Student: Which surface of the target, an acyl carrier protein (ACP) from Mycoplasmatota, does this nanobody cover?

Tutor: A largely helical patch and its adjoining loops, where hydrophobic side chains lie among acidic ones. All the structures and binding effects here come from evaluating modelled interfaces, so none is a measurement.

Student: The target sequence is MKIQDTIIKKLENLSKKKVDINSKLEDLNIDSLDLADLIIDAEKEFNISIPDEELNKIKSVKEIVILIEKLKS

The starting binder is EVQLVESGGGLVQPGGSLRLSCAASGRTDSIHTMAWFRQAPGQEREFVAGISRDGSRTLYADSVRGRFTNSRDNSKNTLYLQMNSLRAEDTAVYYCAADVHPLRGSVRVPGFLDYWGQGTLVTVSS

Modelled complex:
Amino acid sequence: MKIQDTIIKKLENLSKKKVDINSKLEDLNIDSLDLADLIIDAEKEFNISIPDEELNKIKSVKEIVILIEKLKS
Amino acid sequence: EVQLVESGGGLVQPGGSLRLSCAASGRTDSIHTMAWFRQAPGQEREFVAGISRDGSRTLYADSVRGRFTNSRDNSKNTLYLQMNSLRAEDTAVYYCAADVHPLRGSVRVPGFLDYWGQGTLVTVSS
């Protein structure tokens, strides 16, 4: 499964809303624990470690996907 | 405005237990996610545990999973951390933190927590 599809599916499950690559995280009505769970799941699934400094910068679904792609390369 | 006050810290031997409390006051109805962080001397503040608004979901740092239990009693506006099987590396100042926004970031990142207590010292030493 592509990284984008995986992240969108996880966010749809957490937010109970339709999510696409351009969605802003603040619009999804998820809490800070939900975001931490998503990050932990992504770290395990993609075998990466996401620095907290990079998490500070994330505002949208696209940014999450780009960060994960960068860390996998 | 929210105030958080931690208590329950102290000196304990390795293998011992402590229970930390964090009393919230002020606009407590605005509180969503709560968390514990800790900071050892010379180290950065480290995520320990987070808990959802209703207390039904918890997240633990790997270093404390299975030994620490995070809980909250919303009728008393109090967050608890039960610490068992304590080790020397658990020595730190423990901070309570609270989030009052729907989402600004991950609970693991201290910069996204809106309110902080002053901390309570836990020393684990023989």
């Amino acid at each position: 499964m592509k990284i984008q599809d995986t992240i969108i599916k996880k966010l749809e499950n957490l937010s109970k809303k339709k999510v696409d690559i351009n969605s802003k995280l603040e619009d999804l009505n998820i809490d800070s624990l939900d975001l931490a769970d998503l990050i932990i799941d992504a770290e395990k699934e993609f075998n990466i470690s996401i620095p907290d400094e990079e998490l500070n910068k994330i505002k949208s679904v696209k940014e999450i996907v780009i960060l994960i792609e960068k860390l996998k390369s | 405005e929210v105030q958080l006050v931690e208590s329950g810290g102290g000196l304990v031997q390795p293998g011992g237990s402590l229970r930390l409390s964090c009393a919230a006051s002020g606009r407590t109805d605005s509180i969503h996610t709560m968390a514990w962080f800790r900071q050892a001397p010379g180290q950065e503040r480290e995520f320990v545990a987070g808990i959802s608004r209703d207390g039904s979901r918890t997240l633990y740092a790997d270093s404390v999973r299975g030994r620490f239990t995070n809980s909250r009693d919303n009728s008393k506006n109090t967050l608890y951390l039960q610490m068992n099987s304590l080790r020397a590396e658990d020595t730190a100042v423990y901070y309570c933190a609270a989030d009052v926004h729907p989402l600004r970031g991950s609970v693991r990142v201290p910069g996204f927590l809106d309110y902080w207590g002053q901390g309570t010292l836990v020393t684990v030493s023989s």

Numbering runs sequentially along each chain, without an antibody scheme, and mutations always refer to the binder. In CDR2, Arg57 forms salt bridges with the target's Asp31 and Asp34 and rests on its Leu33. Is R57L bad news for binding?

Tutor: Yes, the prediction is bad news. No reliable pose emerges, so I can't describe new contacts. Leucine could plausibly still meet target Leu33, but it has no charge to offer the aspartates.

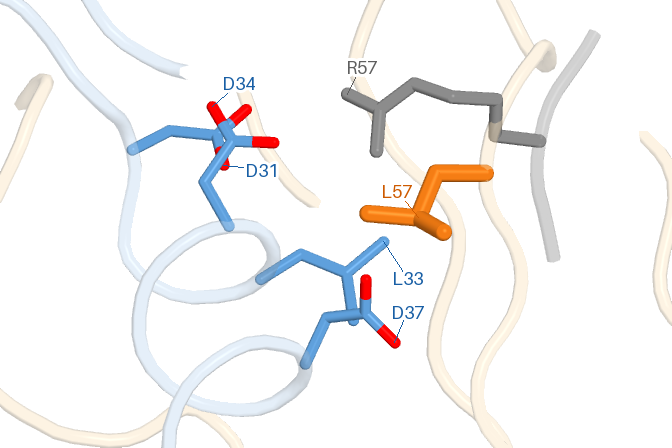
R57L near target Asp31, Leu33, Asp34 and Asp37, with the old side chain gray, the new one orange and target residues blue. Throughout, dashed lines are the polar contacts of just the one model drawn; the description keeps to bonds found in a majority of the models.

Student: Gly50, also in CDR2, just grazes target Leu33. Should I prioritize G50S when choosing binders to make?

Tutor: No, predicted binding falls, and the model can't place this variant with confidence. There may be little room for a side chain here.

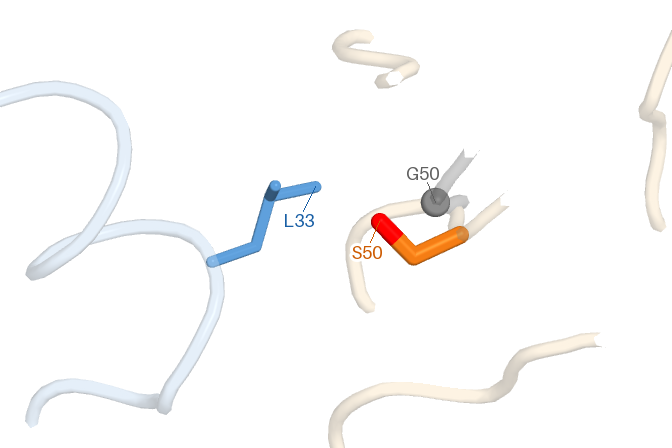
G50S beside target Leu33.

Student: G50I/L103M changes that glycine along with CDR3's Leu103, which lies against target Leu25, Ile30, Ser32 and Leu35. Is it a stronger or weaker binder than the running best?

Tutor: Weaker in the prediction, with an uncertain pose. Crowding at position 50 would fit both substitutions there, but methionine's effect can't be separated out.

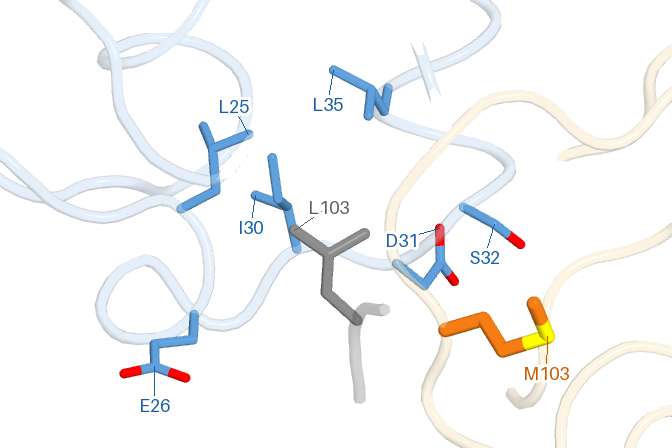
L103M among target Leu25, Ile30, Ser32 and Leu35.

Student: R57F/G105S replaces the aspartate-pairing arginine and a CDR3 glycine that brushes target Ser32 and Leu35. Could it boost binding?

Tutor: No, it is expected to reduce binding, and no dependable complex forms in the model. Phenylalanine, like leucine, cannot make salt bridges, though the serine may share the blame.

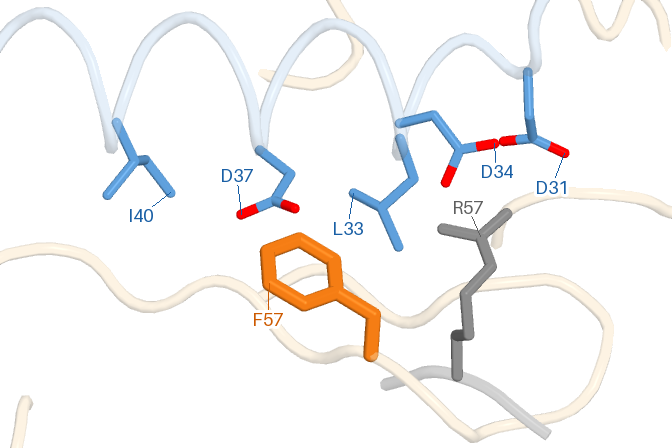
R57F near target Asp31, Leu33 and Asp34.

Student: In CDR3, Arg108 makes a salt bridge with target Glu43, and Phe112 leans on target Asn56. What does R108Q/F112L do to affinity?

Tutor: Nothing meaningful; predicted affinity holds steady, and we keep the starting design. Gln108 settles against target Ala36 and Ile40, while Leu112 still meets Asn56. The new packing may offset the lost salt bridge.

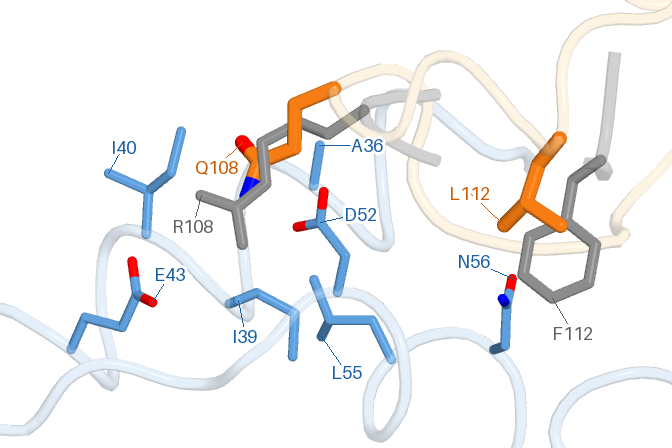
R108Q/F112L with target Ala36, Ile40, Glu43 and Asn56.

Student: S106M/R108Y changes the same arginine plus Ser106, which sits on target Leu35 and Ala36. Is complex formation favoured or disfavoured?

Tutor: Disfavoured, by the prediction, with no trustworthy pose. Since the previous step tolerates losing the salt bridge, added bulk seems the likelier problem, at either position.

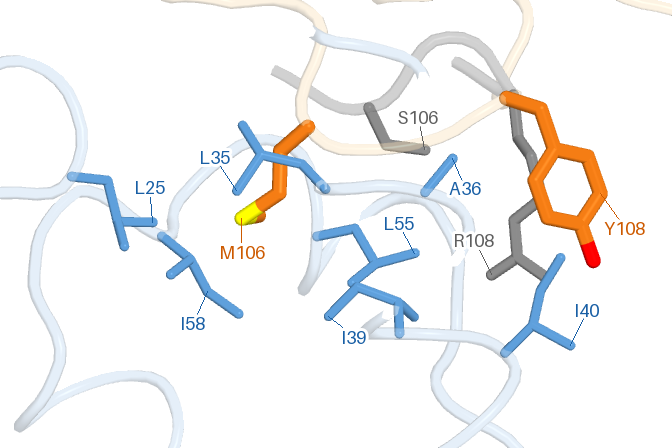
S106M/R108Y near target Leu35, Ala36, Ile39 and Ile40.

Student: Next along CDR3, Val109 contacts target Asp52 and Leu55. Would V109A be bad news?

Tutor: No, it's good news for predicted binding, and it becomes the running best. Ala109 keeps only the Leu55 contact, but the binder's framework now joins in: Glu44 touches target Glu53, Arg45 forms a salt bridge with it, and Phe47 makes a backbone hydrogen bond to target Asp52. Meanwhile, binder Leu103 leaves target Leu25, Ile30 and Leu35. The smaller side chain probably lets the nanobody settle at a different angle.

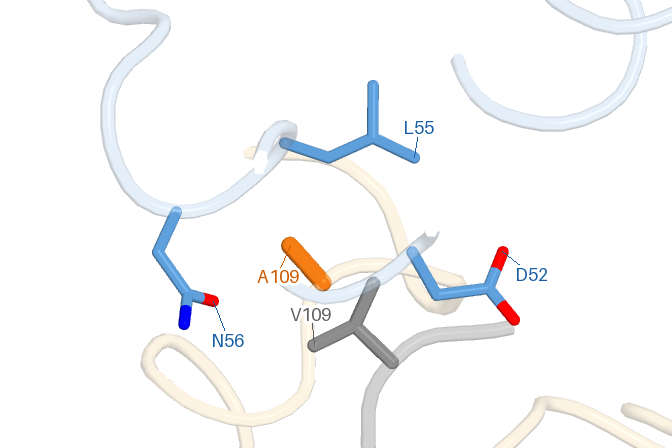
V109A beside target Asp52, Leu55 and Asn56.

Student: D54S/A109V removes a CDR2 aspartate with no steady target contact and puts valine back against target Leu55. Should I prioritize it?

Tutor: No, computed binding drops and the pose becomes unclear. That agrees with alanine fitting better than valine, although D54S may also contribute.

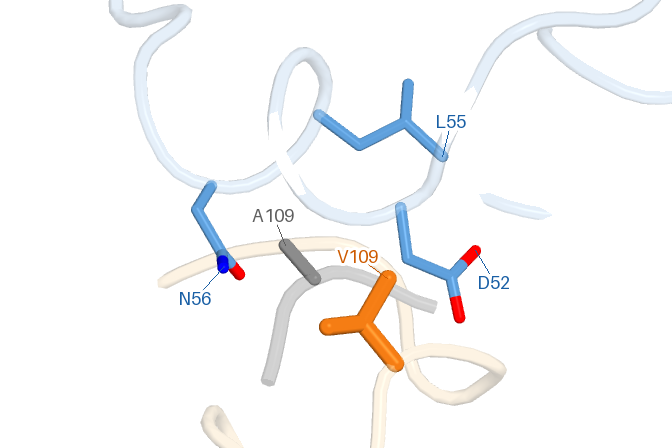
A109V beside target Asp52, Leu55 and Asn56.

Student: In CDR2, Ser52 lightly touches target Leu33, while Leu59 lies across target Leu33, Ala36, Asp37 and Ile40. Is S52H/L59N stronger or weaker than the running best?

Tutor: It is predicted to be weaker. His52 only skims target Asp31 and Leu33. Asn59 still touches Leu33 and hydrogen-bonds to its backbone and to Asp37, but gives up Ala36 and Ile40. Those bonds may not repay the lost hydrophobic cover, since polar groups must shed water to form them. Neither mutation is isolated, though.

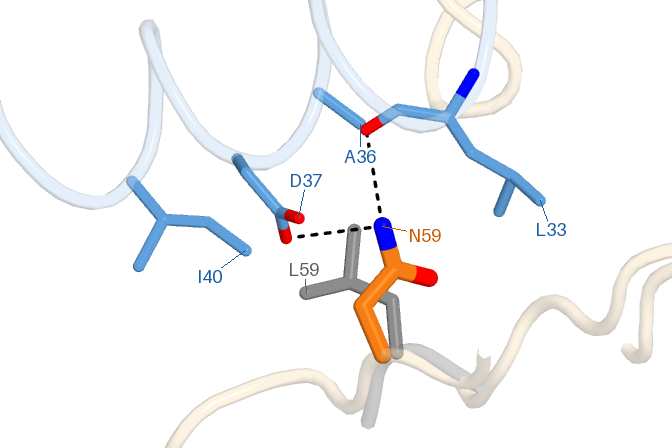
L59N with target Leu33, Ala36, Asp37 and Ile40.

Student: Ala109 meets target Leu55, and its neighbour Pro110 rests on target Asp52, Glu53 and Asn56. Could A109S/P110Q boost binding?

Tutor: No, it likely reduces binding in the model, which finds no convincing pose. A hydroxyl may suit the leucine poorly, or glutamine may be too long for its spot.

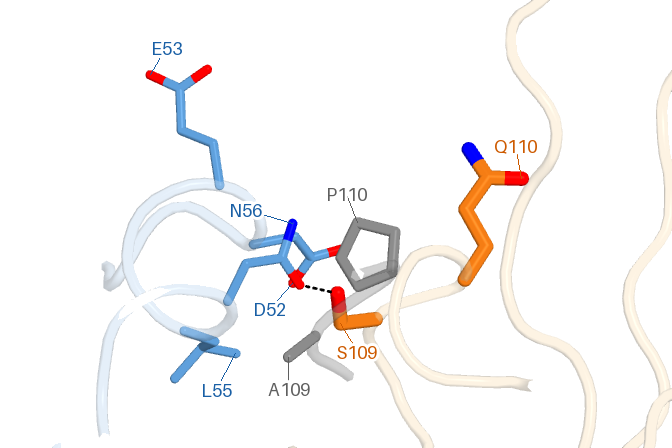
A109S/P110Q near target Asp52, Glu53, Leu55 and Asn56.

Student: T33S/A109S pairs that serine with a change to CDR1's Thr33, which hydrogen-bonds to target Ser32. What happens to affinity?

Tutor: Predicted affinity drops sharply, again without a reliable pose. Ser33 retains a hydroxyl but lacks threonine's methyl, which may help position it. Both variants containing A109S fare badly, which casts suspicion on it without isolating it.

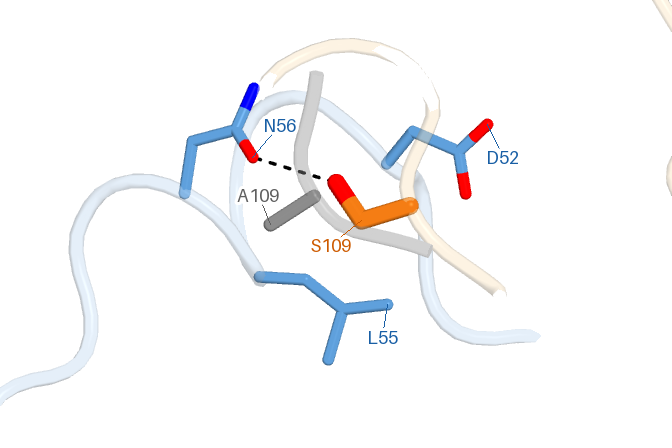
A109S beside target Asp52, Leu55 and Asn56.

Student: In the running best, Arg108 lies along target Ala36, Ile40 and Leu55, pairs with Glu43 and Asp52, and hydrogen-bonds to Ile50's backbone. Does R108G favour or disfavour the complex?

Tutor: It disfavours it in the model. Gly108 hardly reaches target Ala36. Binder Ala109 picks up target Asp52, but the framework contacts from Glu44, Arg45 and Phe47 disappear. A long side chain here probably helps hold the whole arrangement.

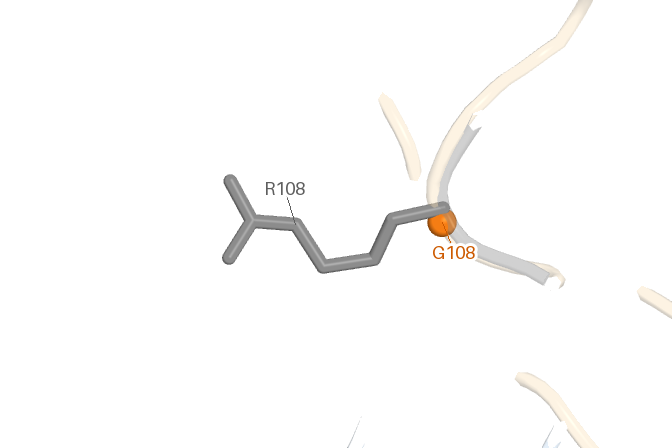
R108G, with the old binder laid onto the new pose and no target residue close enough to draw.

Student: Leu103 now touches target Asn29, and Pro110 still rests on target Asp52, Glu53 and Asn56. Is L103F/P110S bad news?

Tutor: No, predicted binding improves greatly, making this the running best. Phe103 spreads over target Asn29, Ile30 and Asp31. Ser110 hydrogen-bonds to target Asp52 through both backbone and side chain, and to Asn56 through its backbone. Binder Thr33 gains target Leu33, and binder Glu44 now bonds to the backbone of Asp52 and Glu53, replacing the earlier framework contacts.

The ring offers a broader surface, while serine supplies a hydroxyl and the backbone NH that proline lacks. Either could explain the gain.

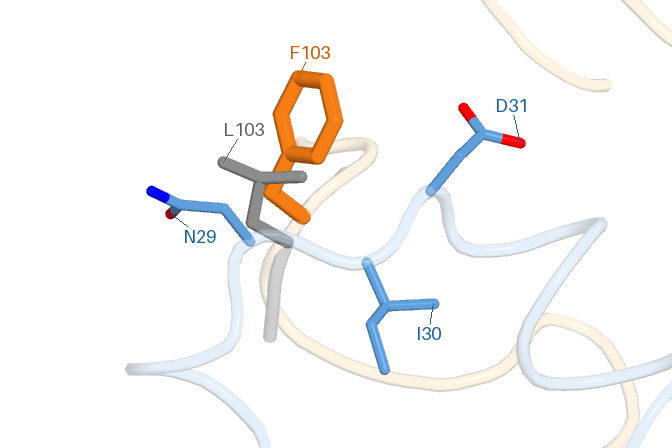
L103F against target Asn29, Ile30 and Asp31.

Student: Asp99, near the start of CDR3, hydrogen-bonds to target Ser32. Should I prioritize D99P?

Tutor: Yes, predicted binding rises, and we carry it forward. Pro99 itself scarcely touches Ser32, but binder Pro102 gains a backbone hydrogen bond to that serine, Phe112 packs against it, and Arg104 reaches target Glu26. Proline may steady a useful loop shape, and removing a negative charge may also help against an acidic target.

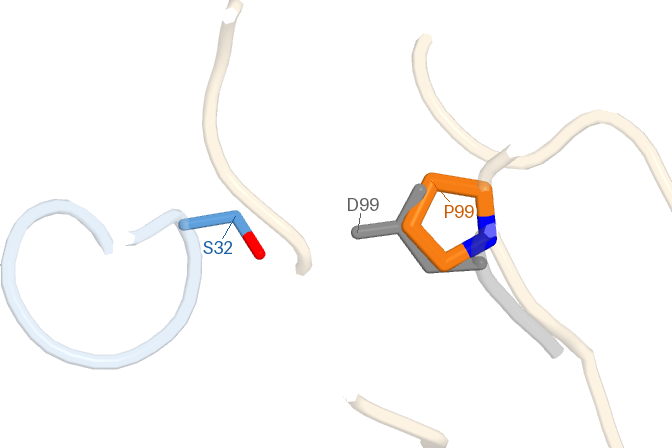
D99P beside target Ser32.

Student: Arg108 now covers target Ala36, Ile39, Ile40 and Leu55, while still bonding to Glu43 and Ile50's backbone. Is R108H stronger or weaker than the running best?

Tutor: Weaker, as modelled. His108 keeps the packing but loses both polar links. Binder Ser106 gains contact with target Ala36, while binder Thr33 loses target Leu33 and binder Glu44 loses target Asp52. Shorter and mostly uncharged, histidine probably can't reach the same partners. Glutamine's earlier tolerance comes in another design, alongside F112L, so the charge may matter more in this pose.

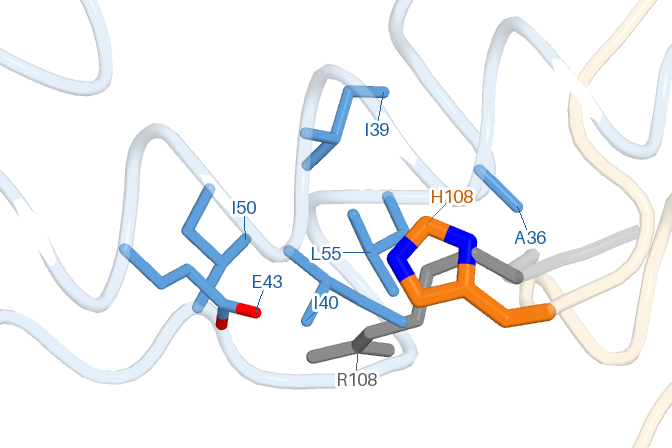
R108H with target Ala36, Ile39, Ile40, Glu43, Ile50 and Leu55.

Student: Arg57 currently touches target Leu33 and pairs with Asp34, and Phe103 covers target Asn29, Ile30 and Asp31. Could R57N/F103R boost binding?

Tutor: No, the expected loss is large, and the model gives no firm pose. It removes a salt bridge and an aromatic surface together. Every variant lacking Arg57 fares worse, which suggests its charge matters, but Arg103 may hurt too.

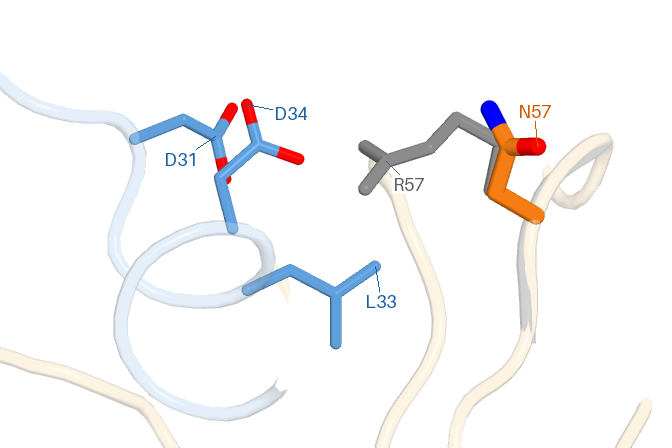
R57N, laid onto the earlier design's pose, near target Asp31, Leu33 and Asp34.

Student: CDR3's Pro102 holds target Ser32 through backbone hydrogen bonds. What does P102L do to affinity?

Tutor: It lowers predicted affinity. Leu102 keeps the backbone-to-backbone bond but loses the other link to Ser32. Binder Arg104 also leaves target Glu26, and a salt bridge between framework Asp62 and target Lys44 goes. Proline's ring probably keeps the loop aligned.

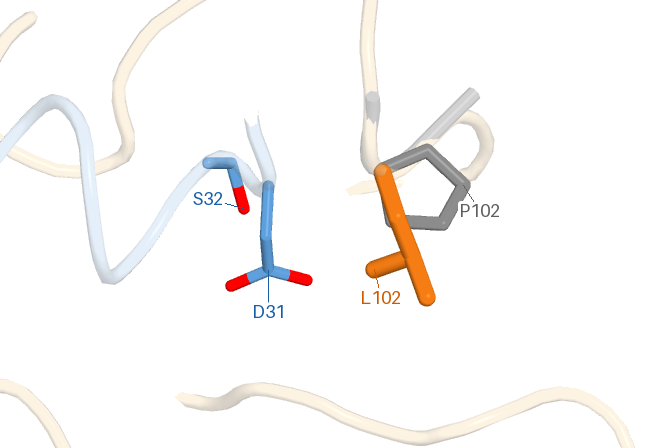
P102L beside target Asp31 and Ser32.

Student: Gly111 in CDR3 makes a backbone hydrogen bond to target Asn56. Is complex formation favoured or disfavoured by G111D?

Tutor: Strongly disfavoured in the prediction. Asp111 keeps that bond and even packs on Asn56, and binder Ser106 gains target Ala36, but binder Glu44 loses its hold on target Asp52 and Glu53. The local contacts don't explain so large a drop. The loop may need glycine's flexibility, or the acidic surface may repel the added charge.

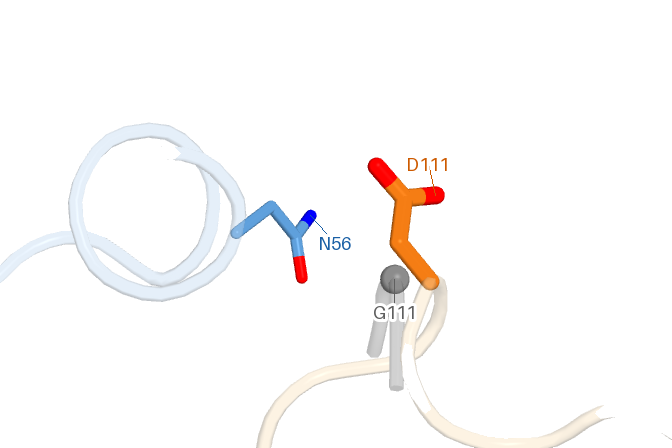
G111D beside target Asn56.

Student: Ser110 now hydrogen-bonds to target Asp52 and Asn56 with both backbone and side chain. Is S110D bad news?

Tutor: Yes, very bad news for predicted binding. Asp110 retains Asn56 but loses Asp52, and binder Glu44 again lets go of target Asp52 and Glu53. Binder Arg108 gains a salt bridge with Asp52 and Ala109 gains Asn56, evidently without compensating. A hydroxyl can donate a hydrogen bond to a carboxylate, whereas another carboxylate would repel it.

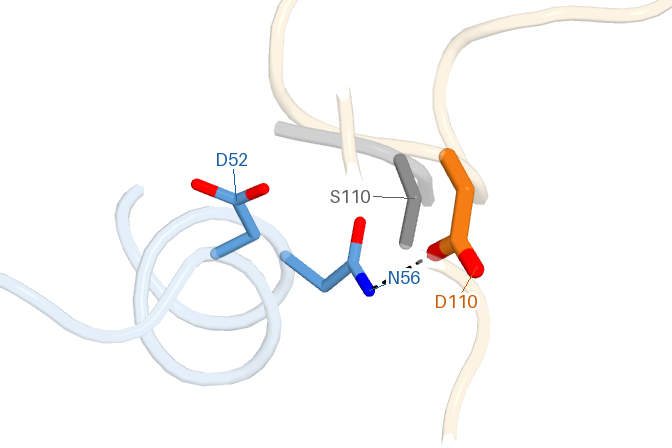
S110D beside target Asp52 and Asn56.

Student: Which design comes out best overall?

Tutor: The one carrying D99P/L103F/V109A/P110S. It has a confidently modelled interface and is predicted to bind far better than the start.

Its sequence is EVQLVESGGGLVQPGGSLRLSCAASGRTDSIHTMAWFRQAPGQEREFVAGISRDGSRTLYADSVRGRFTNSRDNSKNTLYLQMNSLRAEDTAVYYCAAPVHPFRGSVRASGFLDYWGQGTLVTVSS

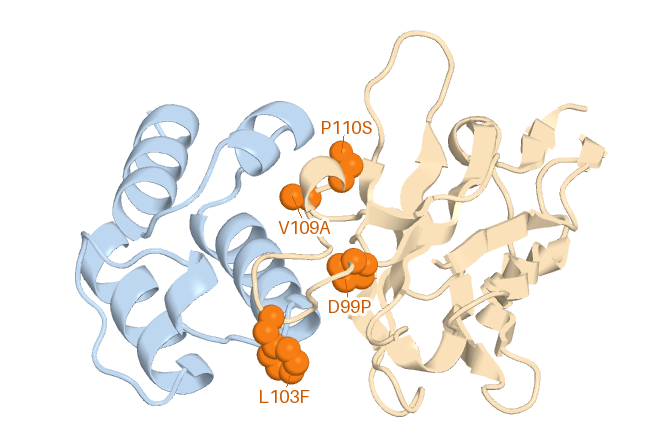
The final complex, with the target pale blue, the binder pale orange and side chains that differ from the start shown as orange spheres.

Student: So what does this target want from a binder?

Tutor: The predictions favor hydrophobic cover of its helical patch, with positive charges reaching the acids around it. In the binder, Leu59 covers target Leu33, Ala36 and Ile40, and Arg57 pairs with target Asp34. Arg108 does both jobs, lying across the patch and reaching target Glu43.

They also favor a CDR3 shaped for backbone hydrogen bonding: Pro102 and Val107 meet target Ser32, with Pro99 probably helping to set the loop, and Gly111 meets target Asn56. Position 109 prefers a small alanine against target Leu55. An aromatic Phe103 over the target's Asn29 to Asp31 loop and a small hydrogen-bond donor, Ser110, beside target Asp52 are favored as a pair.

On these predictions, avoid acids at binder positions 110 and 111, side chains at 50, and replacing either key arginine or Pro102. Be wary, too, of polar residues at 59 and 109, though that evidence comes only from paired mutations.